# Editing a minibinder against thioredoxin

A tryptophan on a loop is the most distinctive residue of this site on thioredoxin from 16SrIV. Its broad aromatic ring shares the surface with a short helical stretch and loops rich in polar groups.

Target sequence: MINNNKQKDFTDIQEIINNKKLILIDFYANWCNPCKKLSPILDKVAKKENIELIKIDIDKYPTLTAKQNITNFPTLVLFKNGKEIARKIGFQNYEEIILFLNNYK

Starting minibinder, 93 residues: MLYEYAATVIVDDAEEGKRTVIRARARDRSEKVAAMELLIKVSRALGFSSPFVARVLLRAMEEAKRRGVARVRDEDEDGDVVEAEVRRREIPQ

In silico complex, binder last:
């Protein structure tokens, strides 16, 4: 019998973003079609802009998601020097993400 | 102490005339986490994330936090209607 405790995972975003100069976090769900469309676009953007990208599955990390006040999916959150500086809710295309990042670089 | 939110959410799509009924519940030692897990479950059942549904459901949960039960109904610019009935309770451990 497998009797796992609820996934003990990161419950504090600082465990992920601490000491990071600039990092983009994508809160997504596997059942979310706009999230699925966004994922490969983010990979291209992260490579183009040379920015660290972390994708967080909201079903696996519900405590972390709740603490960041994520209420809609997908949500992109941009952290700079350990602090949230901006976020975007909903699907974004390549050009929109580039503009989002460039406003805060 | 565990906190439980249980909800019935009714979504009426004005354009298509479609009604969707969702029943969900969530529990956690953190009241905020229980509320957000309920929102996640409702969004999963809808198959998409709606800011309007989230707004109505979160408002209902906030009112249920104070009163134990709440019902919030609202209509957006497109004529879509969302009604959320939420019950909140504490479960001793």
């Amino acid at each position: 019998m497998i009797n796992n405790n609820k996934q003990k995972d990161f419950t504090d975003i600082q465990e992920i973003i601490n000491n990071k100069k600039l990092i983009l976090i994508d809160f997504y769900a596997n059942w979310c079609n706009p999230c699925k469309k966004l994922s490969p676009i983010l990979d291209k953007v992260a490579k183009k802009e040379n920015i660290e990208l972390i994708k967080i599955d909201i079903d696996k990390y519900p405590t972390l998601t709740a603490k960041q006040n994520i209420t809609n999916f997908p949500t992109l959150v941009l952290f700079k020097n350990g602090k949230e500086i901006a976020r975007k809710i909903g699907f974004q295309n390549y050009e929109e993400i580039i503009l989002f990042l460039n406003n805060y670089k | 102490m565990l906190y439980e939110y249980a909800a019935t959410v009714i979504v009426d799509d004005a354009e298509e005339g479609k009604r969707t009924v969702i029943r969900a519940r969530a529990r956690d030692r953190s009241e905020k986490v229980a509320a957000m897990e309920l929102l996640i479950k409702v969004s999963r059942a809808l198959g998409f994330s709606s800011p309007f549904v989230a707004r109505v459901l979160l408002r209902a949960m906030e009112e249920a936090k104070r009163r134990g039960v709440a019902r919030v109904r609202d209509e957006d610019e497109d004529g879509d209607v969302v009604e959320a009935e939420v019950r909140r309770r504490e479960i001793p451990q």

All structures and binding outcomes here are computed predictions, not laboratory measurements.

Initially, the binder's first helix lies across target W31, I58, P62, T63, A66 and T71. The following loop meets target N72 and F73, and the second helix reaches target T71 and N72. Each variant edits the baseline, meaning the best binder so far, and only improvements carry forward.

## G to S at position 47, F to Q at position 48

This pair is likely a large setback. Binder G47 and F48 are loop residues that graze target W31, and without them the binder cannot be placed reliably. The loop may need glycine's flexibility or phenylalanine's bulk.

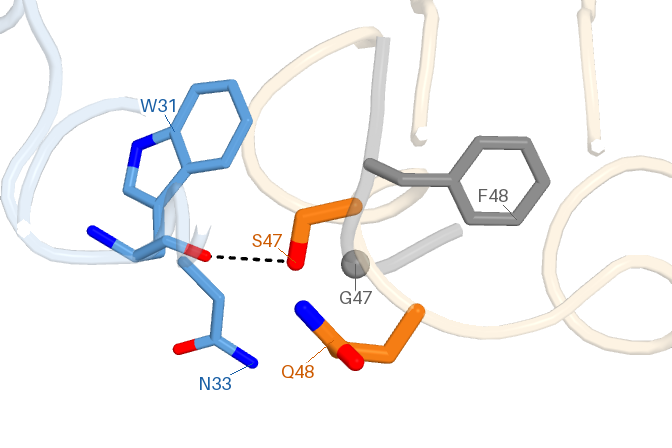
Edits to S47 and Q48 near target W31 and N33, with old side chains gray, new ones orange and target residues blue. Each close-up shows one of several predicted models, with close polar atoms joined by dashes; the text follows the consensus of the predictions, so the two can differ.

## S to D at position 43

Here aspartate keeps predicted binding about steady. Binder S43, on the first helix, rests against target W31, whereas D43 finds no lasting partner and the binder sits differently. The baseline keeps serine.

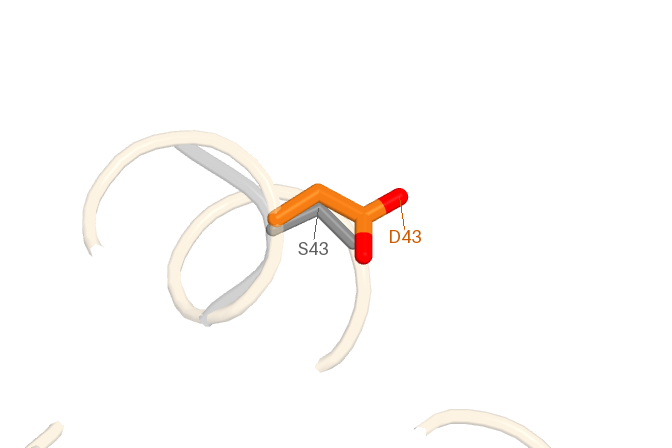
The edit to D43, with the old binder laid onto the new pose.

## S to Q at position 43

Carrying glutamine, the binder is expected to attach more firmly. Q43 still meets target W31 and adds hydrogen bonds to target N72 and the T71 backbone, probably because its longer side chain reaches groups that serine cannot. Binder I40 gains target T65, while binder P51 leaves target N72. Q43 joins the baseline.

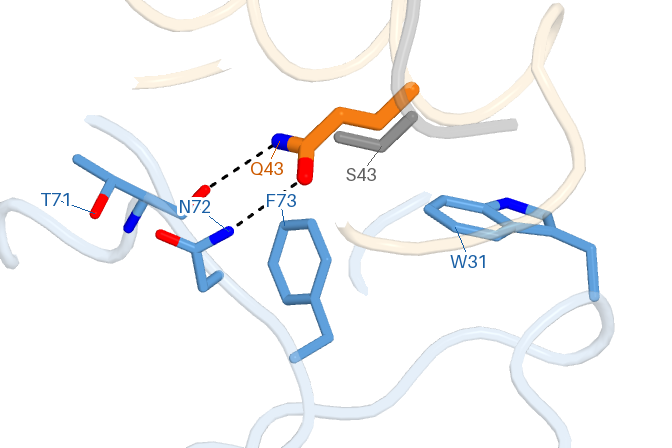
The edit to Q43 among target W31, T71, N72 and F73.

## F to Y at position 48, A to I at position 54

These edits greatly weaken predicted affinity. Binder Y48 grazes target W31 just as phenylalanine does. On the second helix, I54 presses against target T71 and N72, which alanine only brushes, but binder Q43 and S50 lose hydrogen bonds to that asparagine. Added bulk may be disturbing the polar contacts.

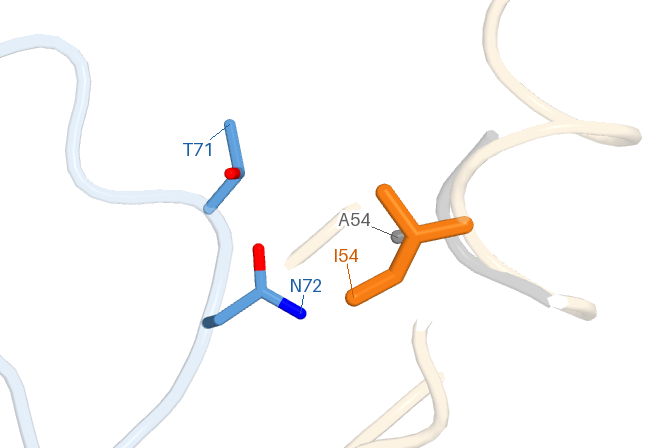
The edit to I54 beside target T71 and N72.

## K to L at position 32, V to F at position 33

This first-helix pair is likely a major step backward. Leucine cannot make the hydrogen bond that binder K32 offers target N69. F33 adds target K67 to valine's contacts, yet the helix loses packing against target P62 and T65. The extra hydrophobic surface apparently fails to compensate.

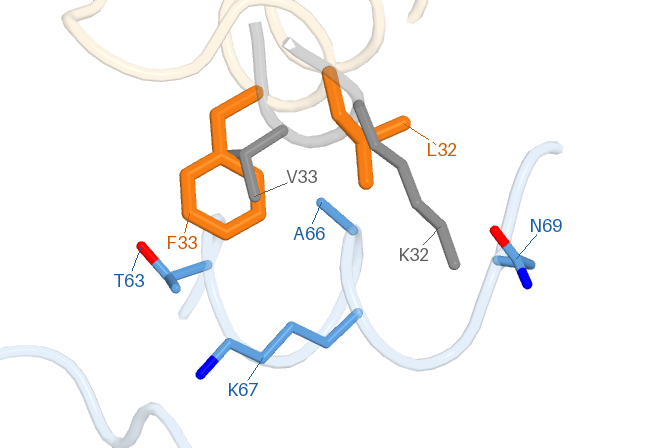
Edits to L32 and F33 near target T63, A66, K67 and N69.

## E to K at position 37, R to K at position 44

Here the two lysines raise predicted binding, and both enter the baseline. On the first helix, K37 retains target P62 and adds packing and a hydrogen bond with target T63. K44 preserves arginine's contact with target W31 and salt bridge to target D59, and also packs against that aspartate. Either edit could supply the gain.

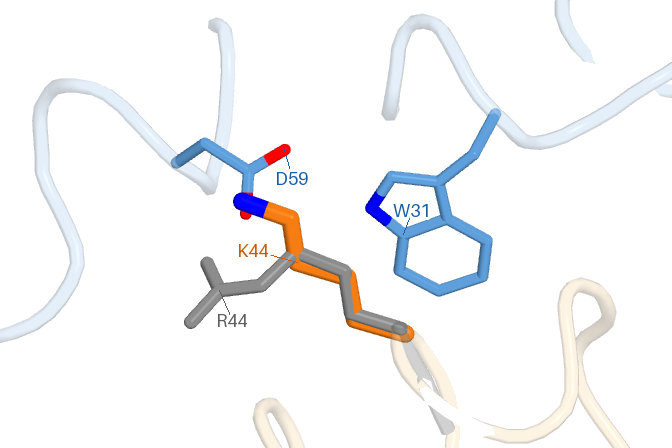
The edit to K44 beside target W31 and D59.

## D to E at position 28, L to T at position 58

With these edits, the binder is expected to attach less firmly. Binder position 28, on a strand, loses its faint touch on target T63, and position 58, on the second helix, lets go of target T71. Binder K37 also leaves target T63, and binder V33 leaves target A66. No single loss can be blamed.

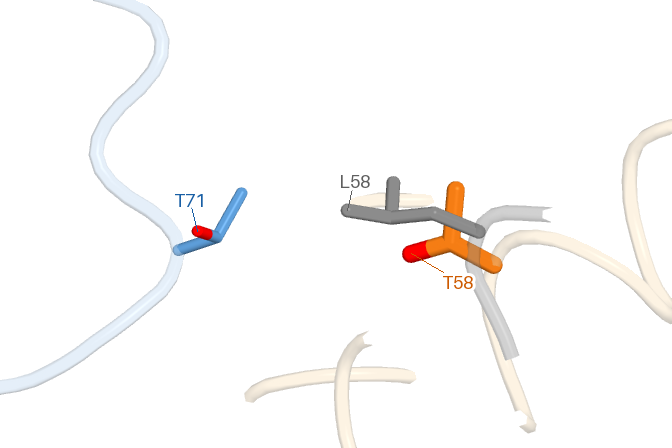
The edit to T58 near target T71.

## K to W at position 44, S to W at position 49

The two tryptophans sharply reduce modelled affinity. Binder K44's salt bridge to target D59 disappears, as do the hydrogen bonds from binder S49 to target N72 and the F73 backbone. Neither ring finds a stable contact and the binder shifts, suggesting that one or both are too large.

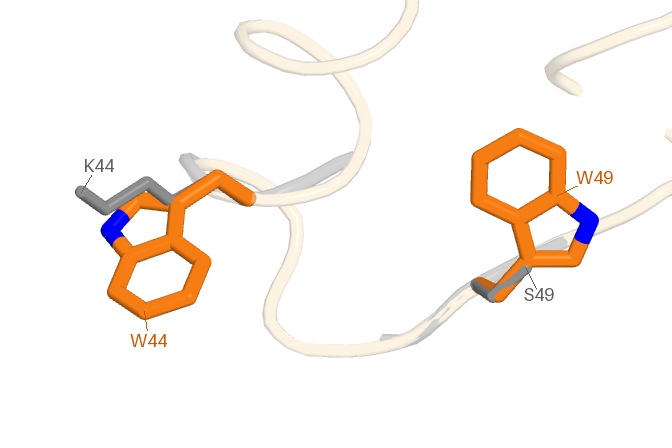
Edits to W44 and W49, with the old binder laid onto the new pose.

## F to L at position 52, L to V at position 58

This second-helix pair is likely an improvement, and it carries forward. Binder position 52 has no lasting target contact either way, and V58 merely skims target T71, where leucine packs. Binder K32, M36 and I40 gain packing on target A66, T65 and I58 respectively, although binder V33 leaves target A66 and binder K37 leaves target T63. Smaller side chains may let the first helix settle differently.

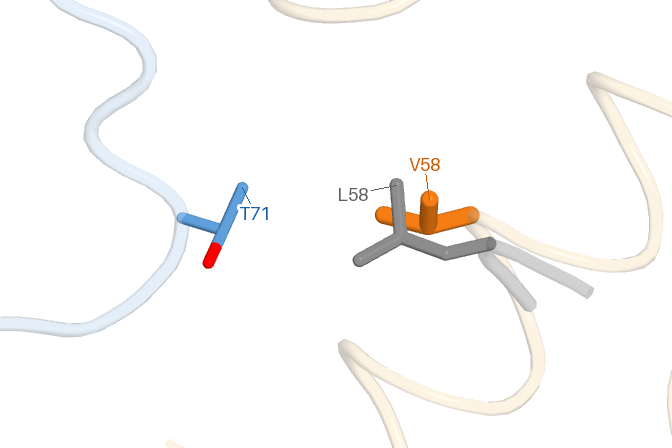
The edit to V58 near target T71.

## V to N at position 33, G to V at position 47

Here the edits lower predicted binding substantially. Binder N33 adds a hydrogen bond to target T63, but neighboring K32 loses its bond to target N69. V47, like glycine, hardly meets target W31, though its branched side chain might strain the binder's loop.

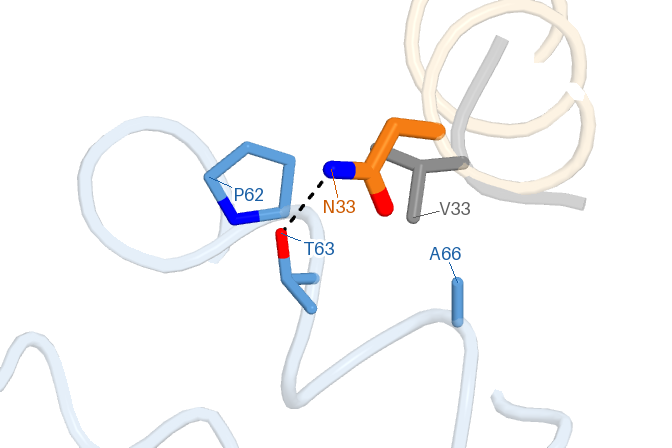
The edit to binder N33 near target P62, T63 and A66.

## K to L at position 44, S to Y at position 49

Carrying this pair, the binder is predicted to hold far less firmly, and no reliable placement emerges. In the baseline, K44 lies against target W31 while S49 bonds to target N72 and F73. Tyrosine keeps a hydroxyl, but probably holds it too far out to replace serine's. The leucine may also contribute.

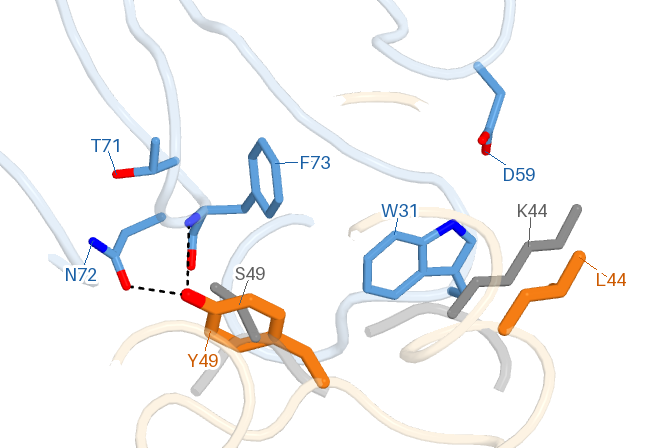
Edits to L44 and Y49 with target W31, D59, T71, N72 and F73.

## V to Q at position 33

This single edit greatly weakens computed affinity. Binder Q33 rests on target T63 as valine does, while binder K37 loses target P62. That small change hardly explains so large a drop, but compact valine appears to fit better.

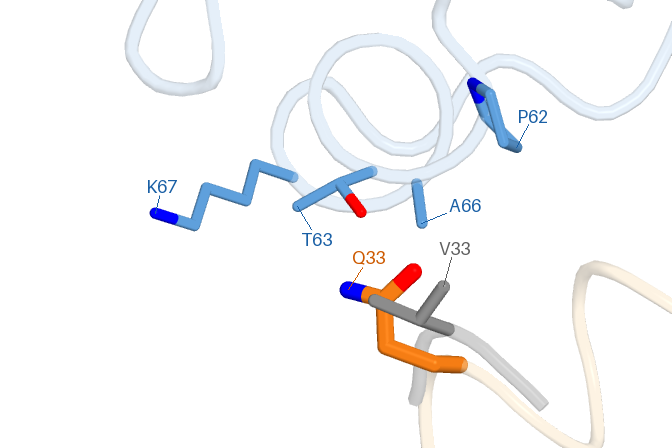
The edit to Q33 among target P62, T63, A66 and K67.

## K to R at position 32

Arginine is likely a large setback. It preserves the positive charge and the hydrogen bond to target N69, but loses lysine's packing on target A66. Binder S49 and S50 also lose their bonds to target N72, so the broader side chain may unsettle distant parts of the interface.

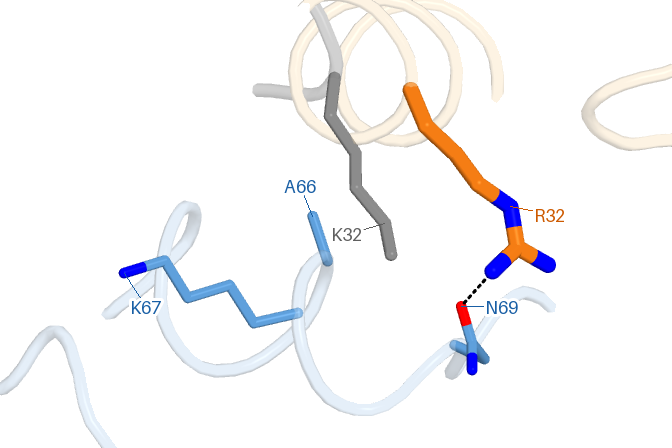
The edit to R32 near target A66, K67 and N69.

## V to P at position 33, M to F at position 36

Here the pair lowers modelled binding. Binder F36 keeps methionine's contacts with target T65 and A66 and adds target I58, P62 and F73, while binder P33 stays on target T63. Proline lacks a backbone hydrogen bond donor and may disturb the helix, leaving phenylalanine's own effect unknown.

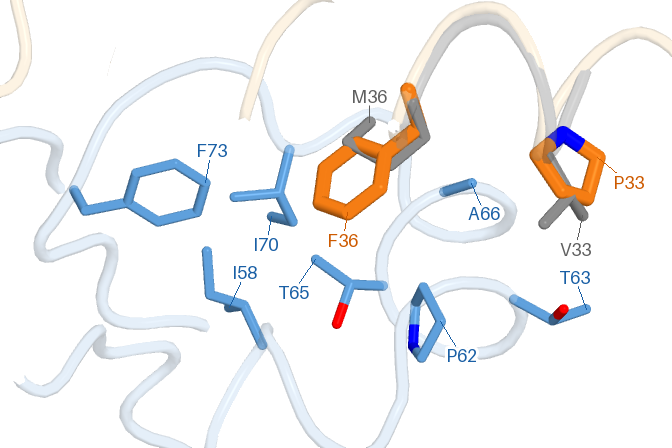
Edits to P33 and F36 with target I58, P62, T63, T65, A66 and F73.

## K to A at position 37, L to Y at position 39

With these edits, the binder is expected to attach much less firmly, and its position becomes uncertain. Baseline K37 covers target P62, and baseline L39 covers target T71. Alanine may be too short for the first role, or tyrosine too bulky for the second.

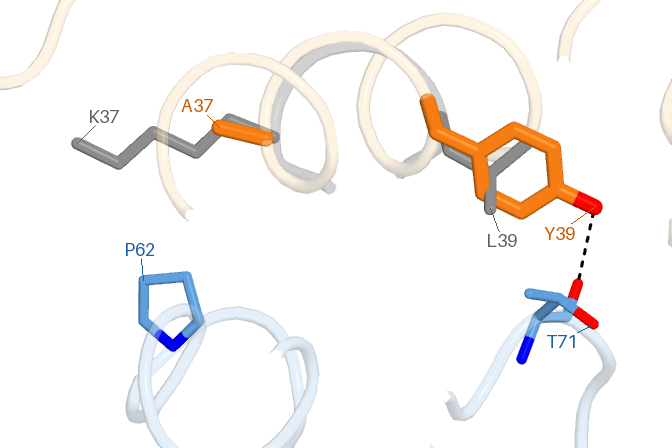
Edits to A37 and Y39 with target P62 and T71.

## V to I at position 42, K to R at position 44

These first-helix edits weaken predicted affinity. Binder position 42 has no consistent target contact with either side chain. R44 keeps target W31 and forms a salt bridge to target D59, which K44 no longer shows in this baseline. The contacts therefore do not explain the decline.

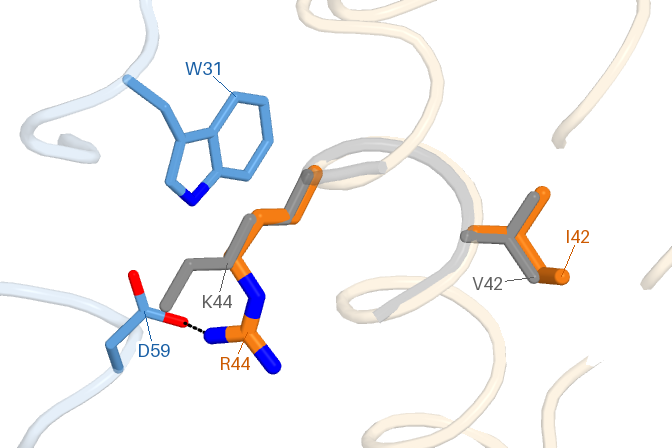
Edits to I42 and R44 with target W31 and D59.

## What this target wants from a binder

The best design carries K37, Q43, K44, L52 and V58. It is predicted to bind far better than the start, with a confidently modelled interface.

Final sequence: MLYEYAATVIVDDAEEGKRTVIRARARDRSEKVAAMKLLIKVQKALGFSSPLVARVLVRAMEEAKRRGVARVRDEDEDGDVVEAEVRRREIPQ

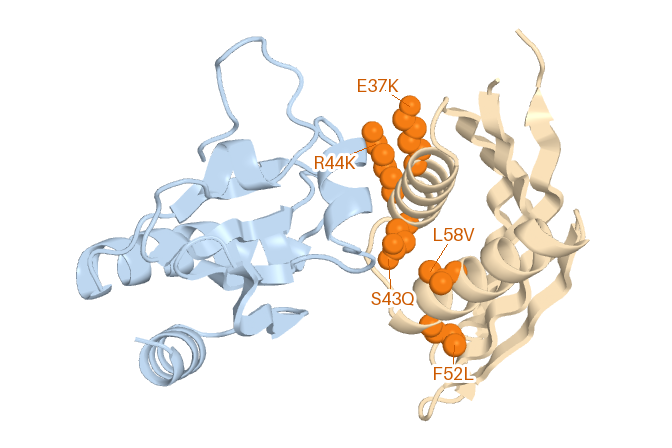
The final complex, with the target pale blue, the binder pale orange and side chains that differ from the start as orange spheres.

The predictions favor a first helix with moderately sized nonpolar side chains: V33 on target T63, M36 on target T65 and A66, L39 on target T71, and I40 on target I58. Lysines accompany them, with K32 bonding to target N69, and K37 and K44, favored as a pair, lying against target P62 and W31.

The target's loop backbone appears to suit neutral hydrogen bonding partners of matching length: glutamine at binder position 43 for target T71, and serine at 49 for target F73. The binder's S49 side chain and S50 backbone also engage target N72. On the second helix, the smaller L52 and V58 are favored together.

The predictions disfavor R32 and Q33 individually. They also disfavor pairs of edits that replace G47 or enlarge positions 39, 49 or 54, although the blame there cannot be divided. Extra contacts alone do not ensure better predicted binding, especially when hydrogen bonds to target N69 or N72 are lost.